Changing a minibinder against an iron-molybdenum cofactor biosynthesis domain protein

The starting design was a helical minibinder of 90 residues that laid its second helix across the target, a dinitrogenase iron-molybdenum cofactor biosynthesis domain-containing protein from Methanosarcinaceae. All structures and binding outcomes here were computed, not measured.

Target sequence: MSKMKICVTTKDNGPEAKTDPHFGRCAYFMFLDTDTIQHEFVKNPYAAESQGAGVQAAQYIADQGADMLICGNPGPNAVSVMETAGIRIVKYPEMKATEAVQKFLETNDI

Starting binder sequence: DDEEEEELEEILRFVRRAIILLARIMDQPELDESARFSLTLFVAVWKNHRRSIRKIVDEEDDDDEDDSLRRRIRRYMAILERKLEEFLNQ

Predicted structure:
Amino acid sequence: MSKMKICVTTKDNGPEAKTDPHFGRCAYFMFLDTDTIQHEFVKNPYAAESQGAGVQAAQYIADQGADMLICGNPGPNAVSVMETAGIRIVKYPEMKATEAVQKFLETNDI
Amino acid sequence: DDEEEEELEEILRFVRRAIILLARIMDQPELDESARFSLTLFVAVWKNHRRSIRKIVDEEDDDDEDDSLRRRIRRYMAILERKLEEFLNQ
Repeated sequence: MSKMKICVTTKDNGPEAKTDPHFGRCAYFMFLDTDTIQHEFVKNPYAAESQGAGVQAAQYIADQGADMLICGNPGPNAVSVMETAGIRIVKYPEMKATEAVQKFLETNDI
Repeated sequence: DDEEEEELEEILRFVRRAIILLARIMDQPELDESARFSLTLFVAVWKNHRRSIRKIVDEEDDDDEDDSLRRRIRRYMAILERKLEEFLNQ
């Protein structure tokens, strides 16, 4: 039993938020702390970047100390950044964020 | 040894019952959507915590730090009890 910070890329920040199929241009990041069980939505500052949105988003997620990412389809450069930072990637596009977290936690101990 | 194991089993039964109660609250149609979202995440994480504690108890190597495990379980129990009280007092 350990502390884990989960990041979920989402289309919006409401109670029906779904995972965004776009990784680097997702609308929001939802961070969930499994120790305090508190979550927050952060608007993605890189969603409108002309170039490198995925790599910048990946660096941001790593800088926030995420251990785990639930997302859509990150490109290979973004994947490389996250793997180098030790971030585990799980692809659940177009799923309610709550369901995505449930599915991950049902099959993985933290 | 037998007394210690029974105490851990009582803790796990309490956690299971608390999770079931929170899940029933989560399913009430009158619950605010934002509160339902937060509670859904809370229950999902706690189901995982209970499974992790169960595995440690069932596969316990008696060489390990039993005091550390107990402190972590007590801390998580306090969090769970606080959450229950919040919903029961609304």

The binder's Phe37, Leu41 and Val45 rested on a largely hydrophobic surface formed by the target's strands, neighboring loops and a helix. Farther along, its Asn48, His49, Arg51 and Lys55 met the region around the target's two chain ends. Each variant was compared with the parent, the best design up to that point.

The first variant changed the binder's Val45 to Leu, Lys55 to Tyr and Ile73 to Leu. Val45 had packed against the target's Thr34, Ile37 and Leu105, Lys55 had formed a salt bridge with Asp109, and Ile73 had grazed Met1. Predicted affinity fell sharply, and the model could not place the binder reliably. Crowding at position 45 or the missing charge pair may have been responsible.

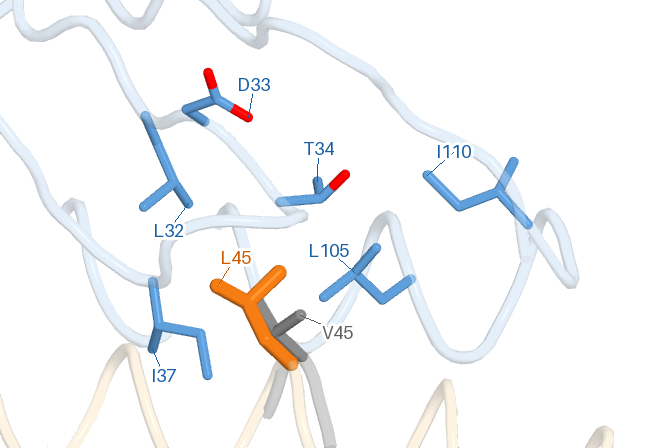
Binder Val45 to Leu near the target's Thr34, Ile37 and Leu105, with the old side chain gray, the new one orange and target residues blue. In every panel, a dashed line is a polar contact in that particular model; the discussion ignores those that don't recur across predictions.

Next, the binder's Ser38, which only brushed the target's His39, was changed to Arg. This was predicted to stabilize the complex, and the variant became the parent. The long arginine side chain packed against His39, plausibly reaching where serine could not. The binder's Phe14 also gained contact with the target's Met1, Asp35 and Ile37, while Trp46, Arg75 and Tyr76 lost contacts, so a shift in seating may have contributed.

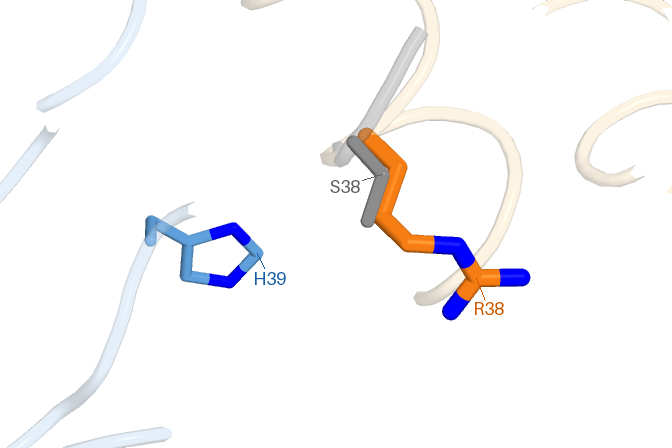
Binder Ser38 to Arg beside the target's His39.

Glu10 to Leu, Phe37 to Leu and Phe42 to Asp were then made in the binder. Glu10 had scarcely reached the target's Lys3, Phe37 had covered Pro15, Met30, His39, Phe41 and Thr98, and Phe42 had leaned on Ile37. A large predicted loss followed, with no dependable binding pose. Removing both aromatic rings and putting a charge beside an isoleucine probably undermined the hydrophobic contact.

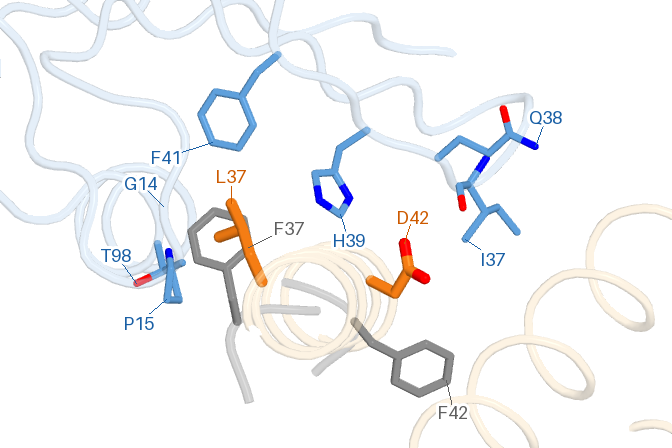
Binder Phe37 to Leu and Phe42 to Asp, with the target's Pro15, Ile37, His39 and Phe41.

Another variant paired Ala44 to Pro with His49 to Lys. The binder's Ala44 had touched the target's Gln102, while His49 had packed on Met1 and hydrogen-bonded to the Thr34 backbone. Predicted affinity fell. Pro44 still touched Gln102, and Lys49 lay against Met1 and Thr34 while bonding to the Ser2 backbone. Proline, which cannot donate a helical hydrogen bond, was the likelier culprit.

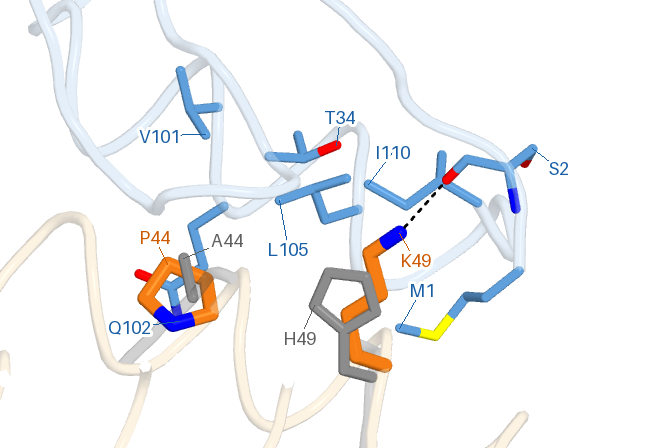
Binder His49 to Lys and Ala44 to Pro, with the target's Met1, Ser2, Thr34 and Gln102.

The binder's Phe14 to Trp and Leu21 to Arg were combined with His49 to Lys. Phe14 had lain against the target's Met1, Asp35 and Ile37, Leu21 against Ile37, and His49 against Met1 and the Thr34 backbone. The result was a predicted gain, and all three changes were carried forward. Trp14 kept the packing and hydrogen-bonded to the Asp35 backbone, which phenylalanine's ring cannot do. Arg21 bonded to the Thr36 backbone, and Lys49 to that of Ser2. These donors seemed to suit exposed loop carbonyls, although none could be credited individually.

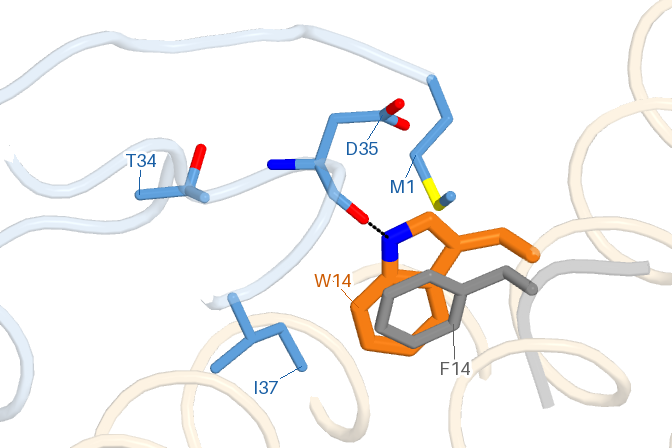
Binder Phe14 to Trp, with the target's Met1, Asp35 and Ile37.

Ala44 to Ile replaced the binder's small side chain against the target's Gln102. Predicted affinity held about level, and the parent stayed. Ile44 reached Thr98 and Val101 as well, but the binder's Leu41 lost touch with Val101, suggesting that one contact had been traded for another.

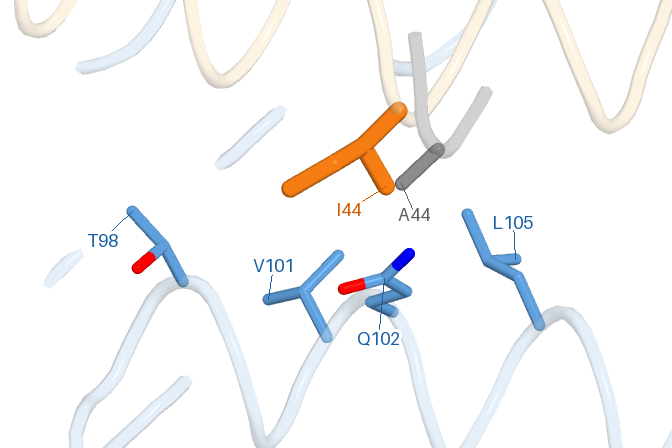
Binder Ala44 to Ile, with the target's Thr98, Val101 and Gln102.

The binder's Arg17, salt-bridged to the target's Asp35, was changed to Thr, and Arg38, lying against His39, to Phe. Together they were predicted to destabilize the complex severely. Thr17 made no lasting contact, Phe38 merely grazed Ile37, and the binder's first helix lost several contacts with the target's Met1. The salt bridge may have helped hold that helix in place, but either change could have been to blame.

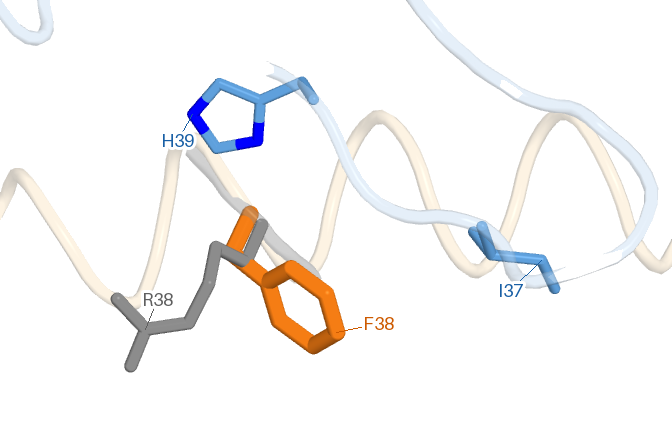
Binder Arg38 to Phe, with the target's Ile37 and His39.

Val45 to Gln came with Arg51 to Ser. The binder's Val45 had sat against the target's Thr34 and Ile37, while Arg51 had bonded to the Leu105 backbone and paired with Asp109. The predicted loss was large, and no trustworthy pose emerged. Glutamine probably fitted the nonpolar site poorly, and serine lacked arginine's reach and charge.

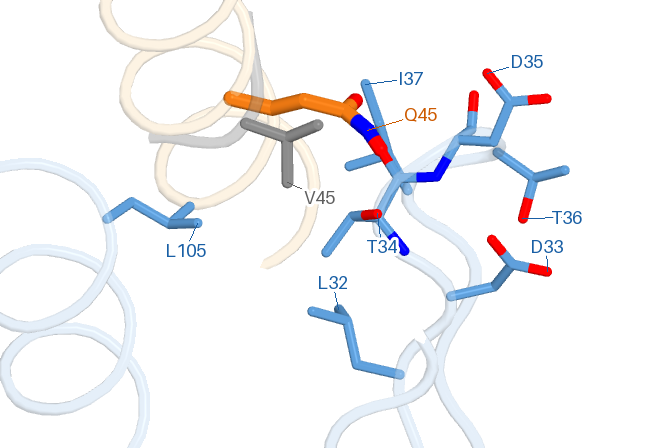
Binder Val45 to Gln, with the target's Thr34, Ile37 and Leu105.

In the following variant, the binder's Ser34 became Trp and Asn48 became Ser. Ser34 had hardly touched the target's Pro15, whereas Asn48 had bonded to the backbone of Leu105, Asn108 and Ile110. Predicted affinity rose, making this the parent. Trp34 spread over the target's Asn13, Gly14, Pro15, His39 and Phe41, while the binder's Arg38 left His39. Ser48 kept the bonds to Asn108 and Ile110, and the binder's Arg51 and Ser52 gained backbone bonds to Glu106 and Ile110, respectively. Broad ring packing and a closer fit at the target's tail may both have helped.

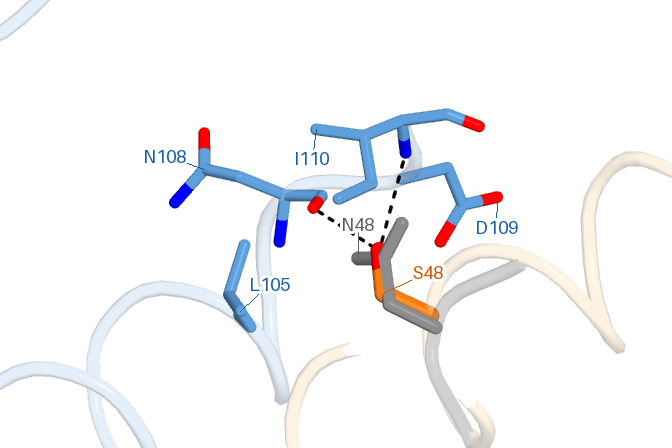
Binder Asn48 to Ser, with the target's Leu105, Asn108, Asp109 and Ile110.

Leu41 to Val, Arg51 to Asp and Ser52 to Ala were made together. The binder's Leu41 had nestled among the target's Leu32, His39, Thr98 and Val101. Arg51 had engaged Leu105, Glu106 and Asp109, and Ser52 the Ile110 backbone. Predicted affinity fell steeply. Val41 kept Leu32 but otherwise shifted to Ile37 and Leu105, and neither Asp51 nor Ala52 held a contact. Lost hydrogen bonds and an acid placed near Asp109 probably compounded the altered packing.

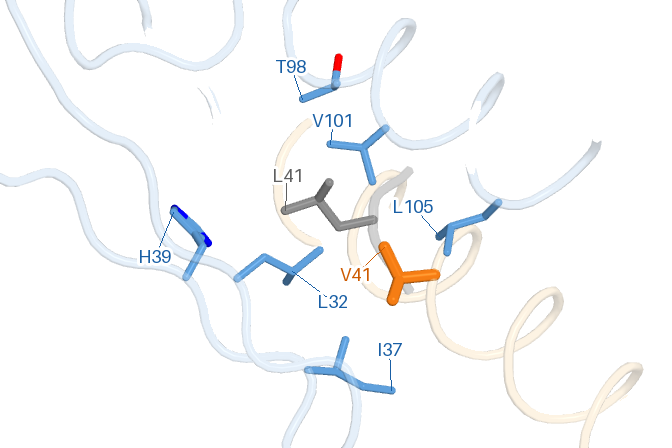
Binder Leu41 to Val, with the target's Leu32, Ile37, His39, Thr98 and Val101.

The binder's Lys55, paired with the target's Asp109, was changed to Arg. There was no appreciable predicted gain or loss, so lysine stayed. Arg55 formed the same salt bridge, suggesting that either positive side chain served.

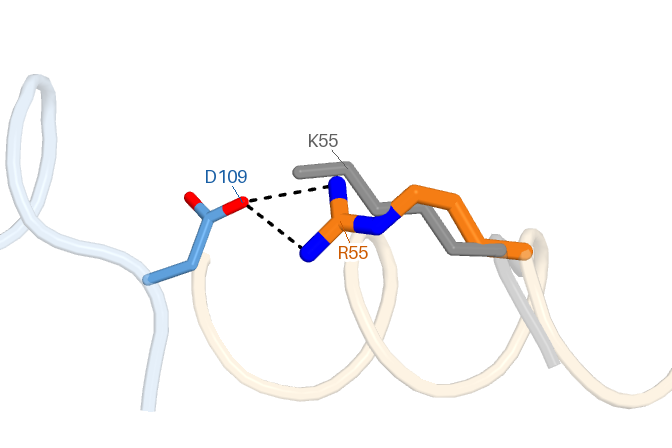
Binder Lys55 to Arg opposite the target's Asp109.

Ala44 to Ile and Lys55 to Arg were then combined, at the binder positions facing the target's Gln102 and Asp109. The pair was predicted to destabilize the complex. The salt bridge persisted and Ile44 added Thr98 and Val101, but the binder's Phe37 lost the target's Met30 and Leu41 lost Val101. Isoleucine's bulk may have nudged those neighbors away.

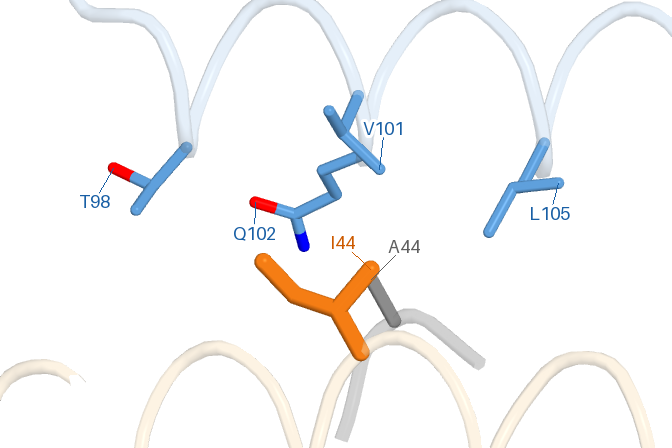
Binder Ala44 to Ile beside the target's Thr98, Val101 and Gln102.

Ala44 to Ile, again at the binder's contact with the target's Gln102, was also made alone on this parent. It gave a predicted loss. Ile44 made the same contacts, and the binder's Phe37 and Leu41 suffered the same losses, so isoleucine was enough to account for the preceding result. A change that had been neutral earlier was now costly, perhaps because the newer parent had less room to adjust.

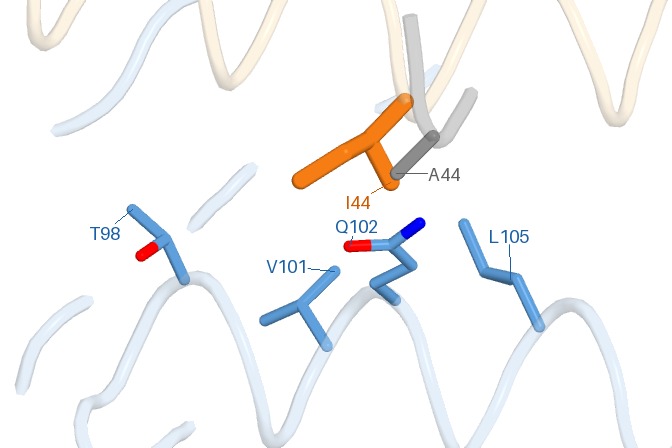
Binder Ala44 to Ile, with the target's Thr98, Val101, Gln102 and Leu105.

The binder's Ser52, bonded to the target's Ile110 backbone, was changed to Gln, and Arg82, which had no regular contact, to Ala. Predicted affinity was essentially unchanged, and neither was kept. Ala82 remained away from the target, while Gln52 bonded to both Ser2 and Ile110. The binder's Ser48, however, lost its Asn108 bond and Ile110 packing, possibly cancelling the benefit.

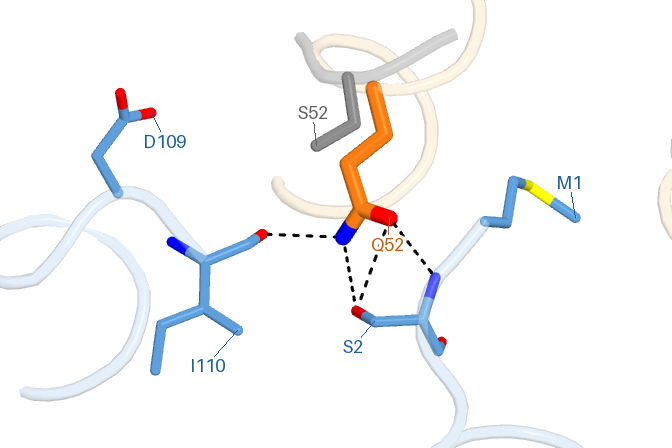
Binder Ser52 to Gln, with the target's Ser2 and Ile110.

Leu41 to Phe was joined by Lys49 to Asp. The binder's Leu41 had touched the target's Leu32, His39, Thr98 and Val101, and Lys49 had met Met1, Ser2 and Ile110. These changes brought a heavy predicted loss. The new ring gained Met30 but lost His39, Asp49 no longer reached Ile110, and the binder's Trp14 lost its Asp35 bond. An oversized ring or a negative charge near the target's acidic tail could have explained it.

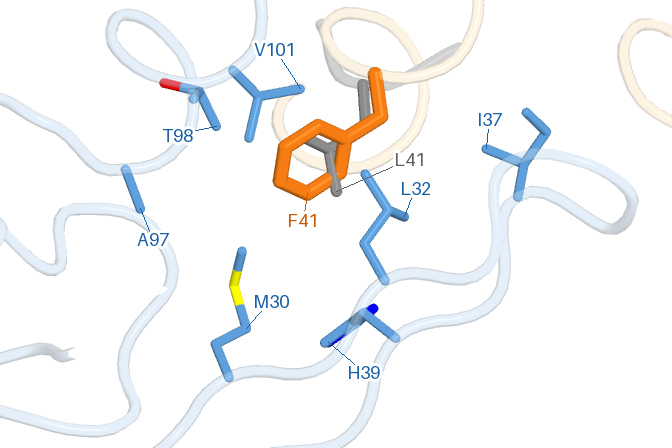
Binder Leu41 to Phe, with the target's Met30, Leu32, His39, Thr98 and Val101.

The binder's Ile11, against the target's Met1, became Val, and Glu33, against Pro15, became Ala. Predicted affinity fell a long way. Ala33 still touched Pro15, but Val11 lost Met1, as did the binder's Glu10 and Trp14. The first helix may have loosened, although the contacts did not fully explain so large an effect.

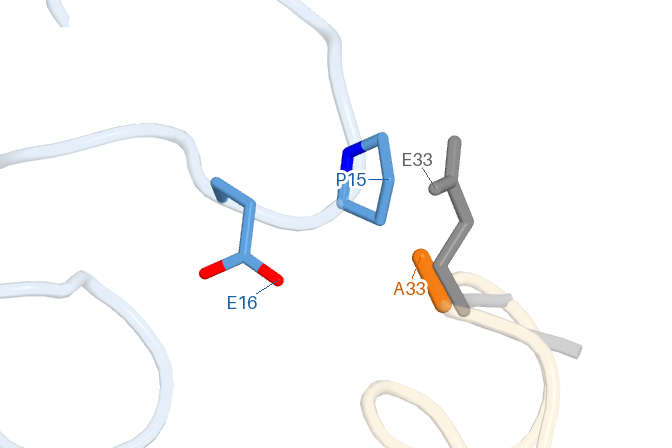
Binder Glu33 to Ala, with the target's Pro15 and Glu16.

Glu10 to Arg accompanied Ala44 to Leu. The binder's Glu10 had hydrogen-bonded to the target's Met1 backbone, and Ala44 had rested on Gln102. The variant was predicted to destabilize the complex. Arg10 found no consistent partner. Leu44 added Val101, but the binder's Leu41 lost Thr98 and Val101, hinting again at crowding, though the two changes were not separated.

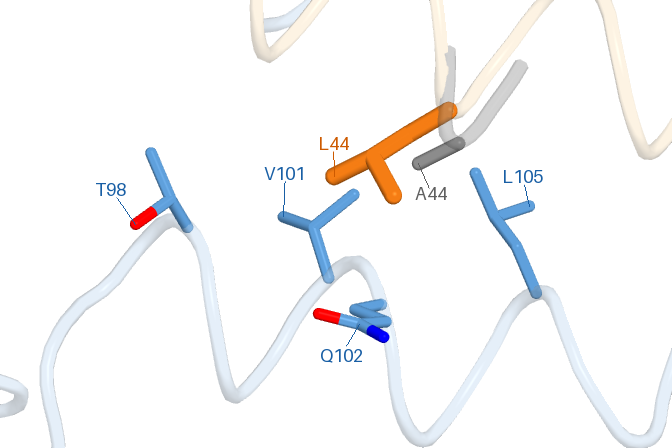
Binder Ala44 to Leu, with the target's Thr98, Val101 and Gln102.

Trp34 to Val and Phe37 to Ser altered the binder's rings on the target's Pro15, His39 and Phe41. Trp34 had also covered Asn13 and Gly14, and Phe37 had covered Met30 and Thr98. The predicted loss was severe. Both replacements touched only Pro15, apparently too small to cover the rest of this patch.

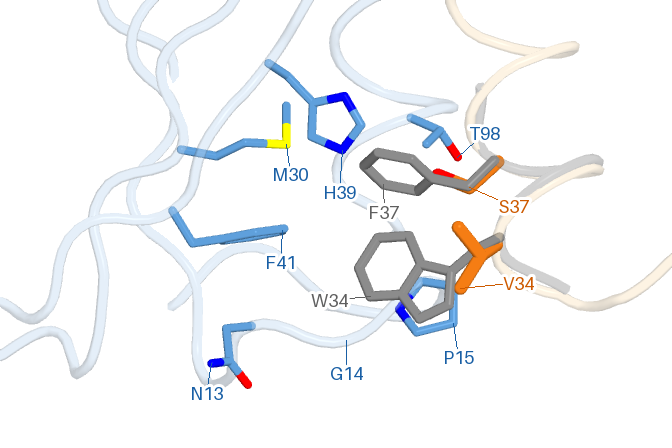
Binder Phe37 to Ser and Trp34 to Val, with the target's Pro15, Met30, His39 and Phe41.

The best design carried Phe14 to Trp, Leu21 to Arg, Ser34 to Trp, Ser38 to Arg, Asn48 to Ser and His49 to Lys. Its interface was modelled with confidence, and its predicted affinity was far above that of the starting design.

Final binder sequence: DDEEEEELEEILRWVRRAIIRLARIMDQPELDEWARFRLTLFVAVWKSKRRSIRKIVDEEDDDDEDDSLRRRIRRYMAILERKLEEFLNQ

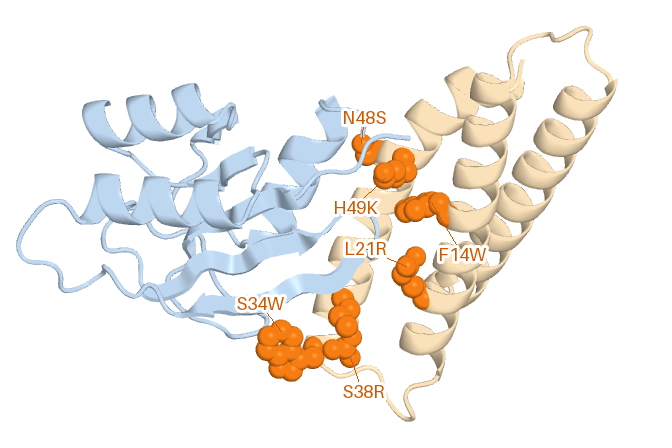
The final complex, with the target pale blue, the binder pale orange and side chains differing from the start as orange spheres.

Overall, the predictions favored a hydrophobic center on the binder's second helix, with large aromatics at 34 and 37 over the target's Pro15, His39 and Phe41. They favored Leu41 against the target's Leu32 and Val101, Phe42 and Val45 against its Ile37, and a small alanine at binder position 44.

Around that center, they favored hydrogen-bond donors facing the target's loop backbone, supplied by the binder's Trp14, Arg21, Ser48, Lys49 and Ser52. Positive side chains at 51 and 55 suited the target's Asp109, and Ile11 suited its Met1. The best design also kept arginines at 17 and 38, though neither held a clear contact in it.

With the caution that most evidence came from combined changes, the predictions argued against shrinking the aromatics, resizing binder positions 41 and 45, or placing polar groups on the target's Ile37. They also disfavored acids near the target's tail, and proline or bulk at binder position 44, where extra contacts tended to displace existing ones.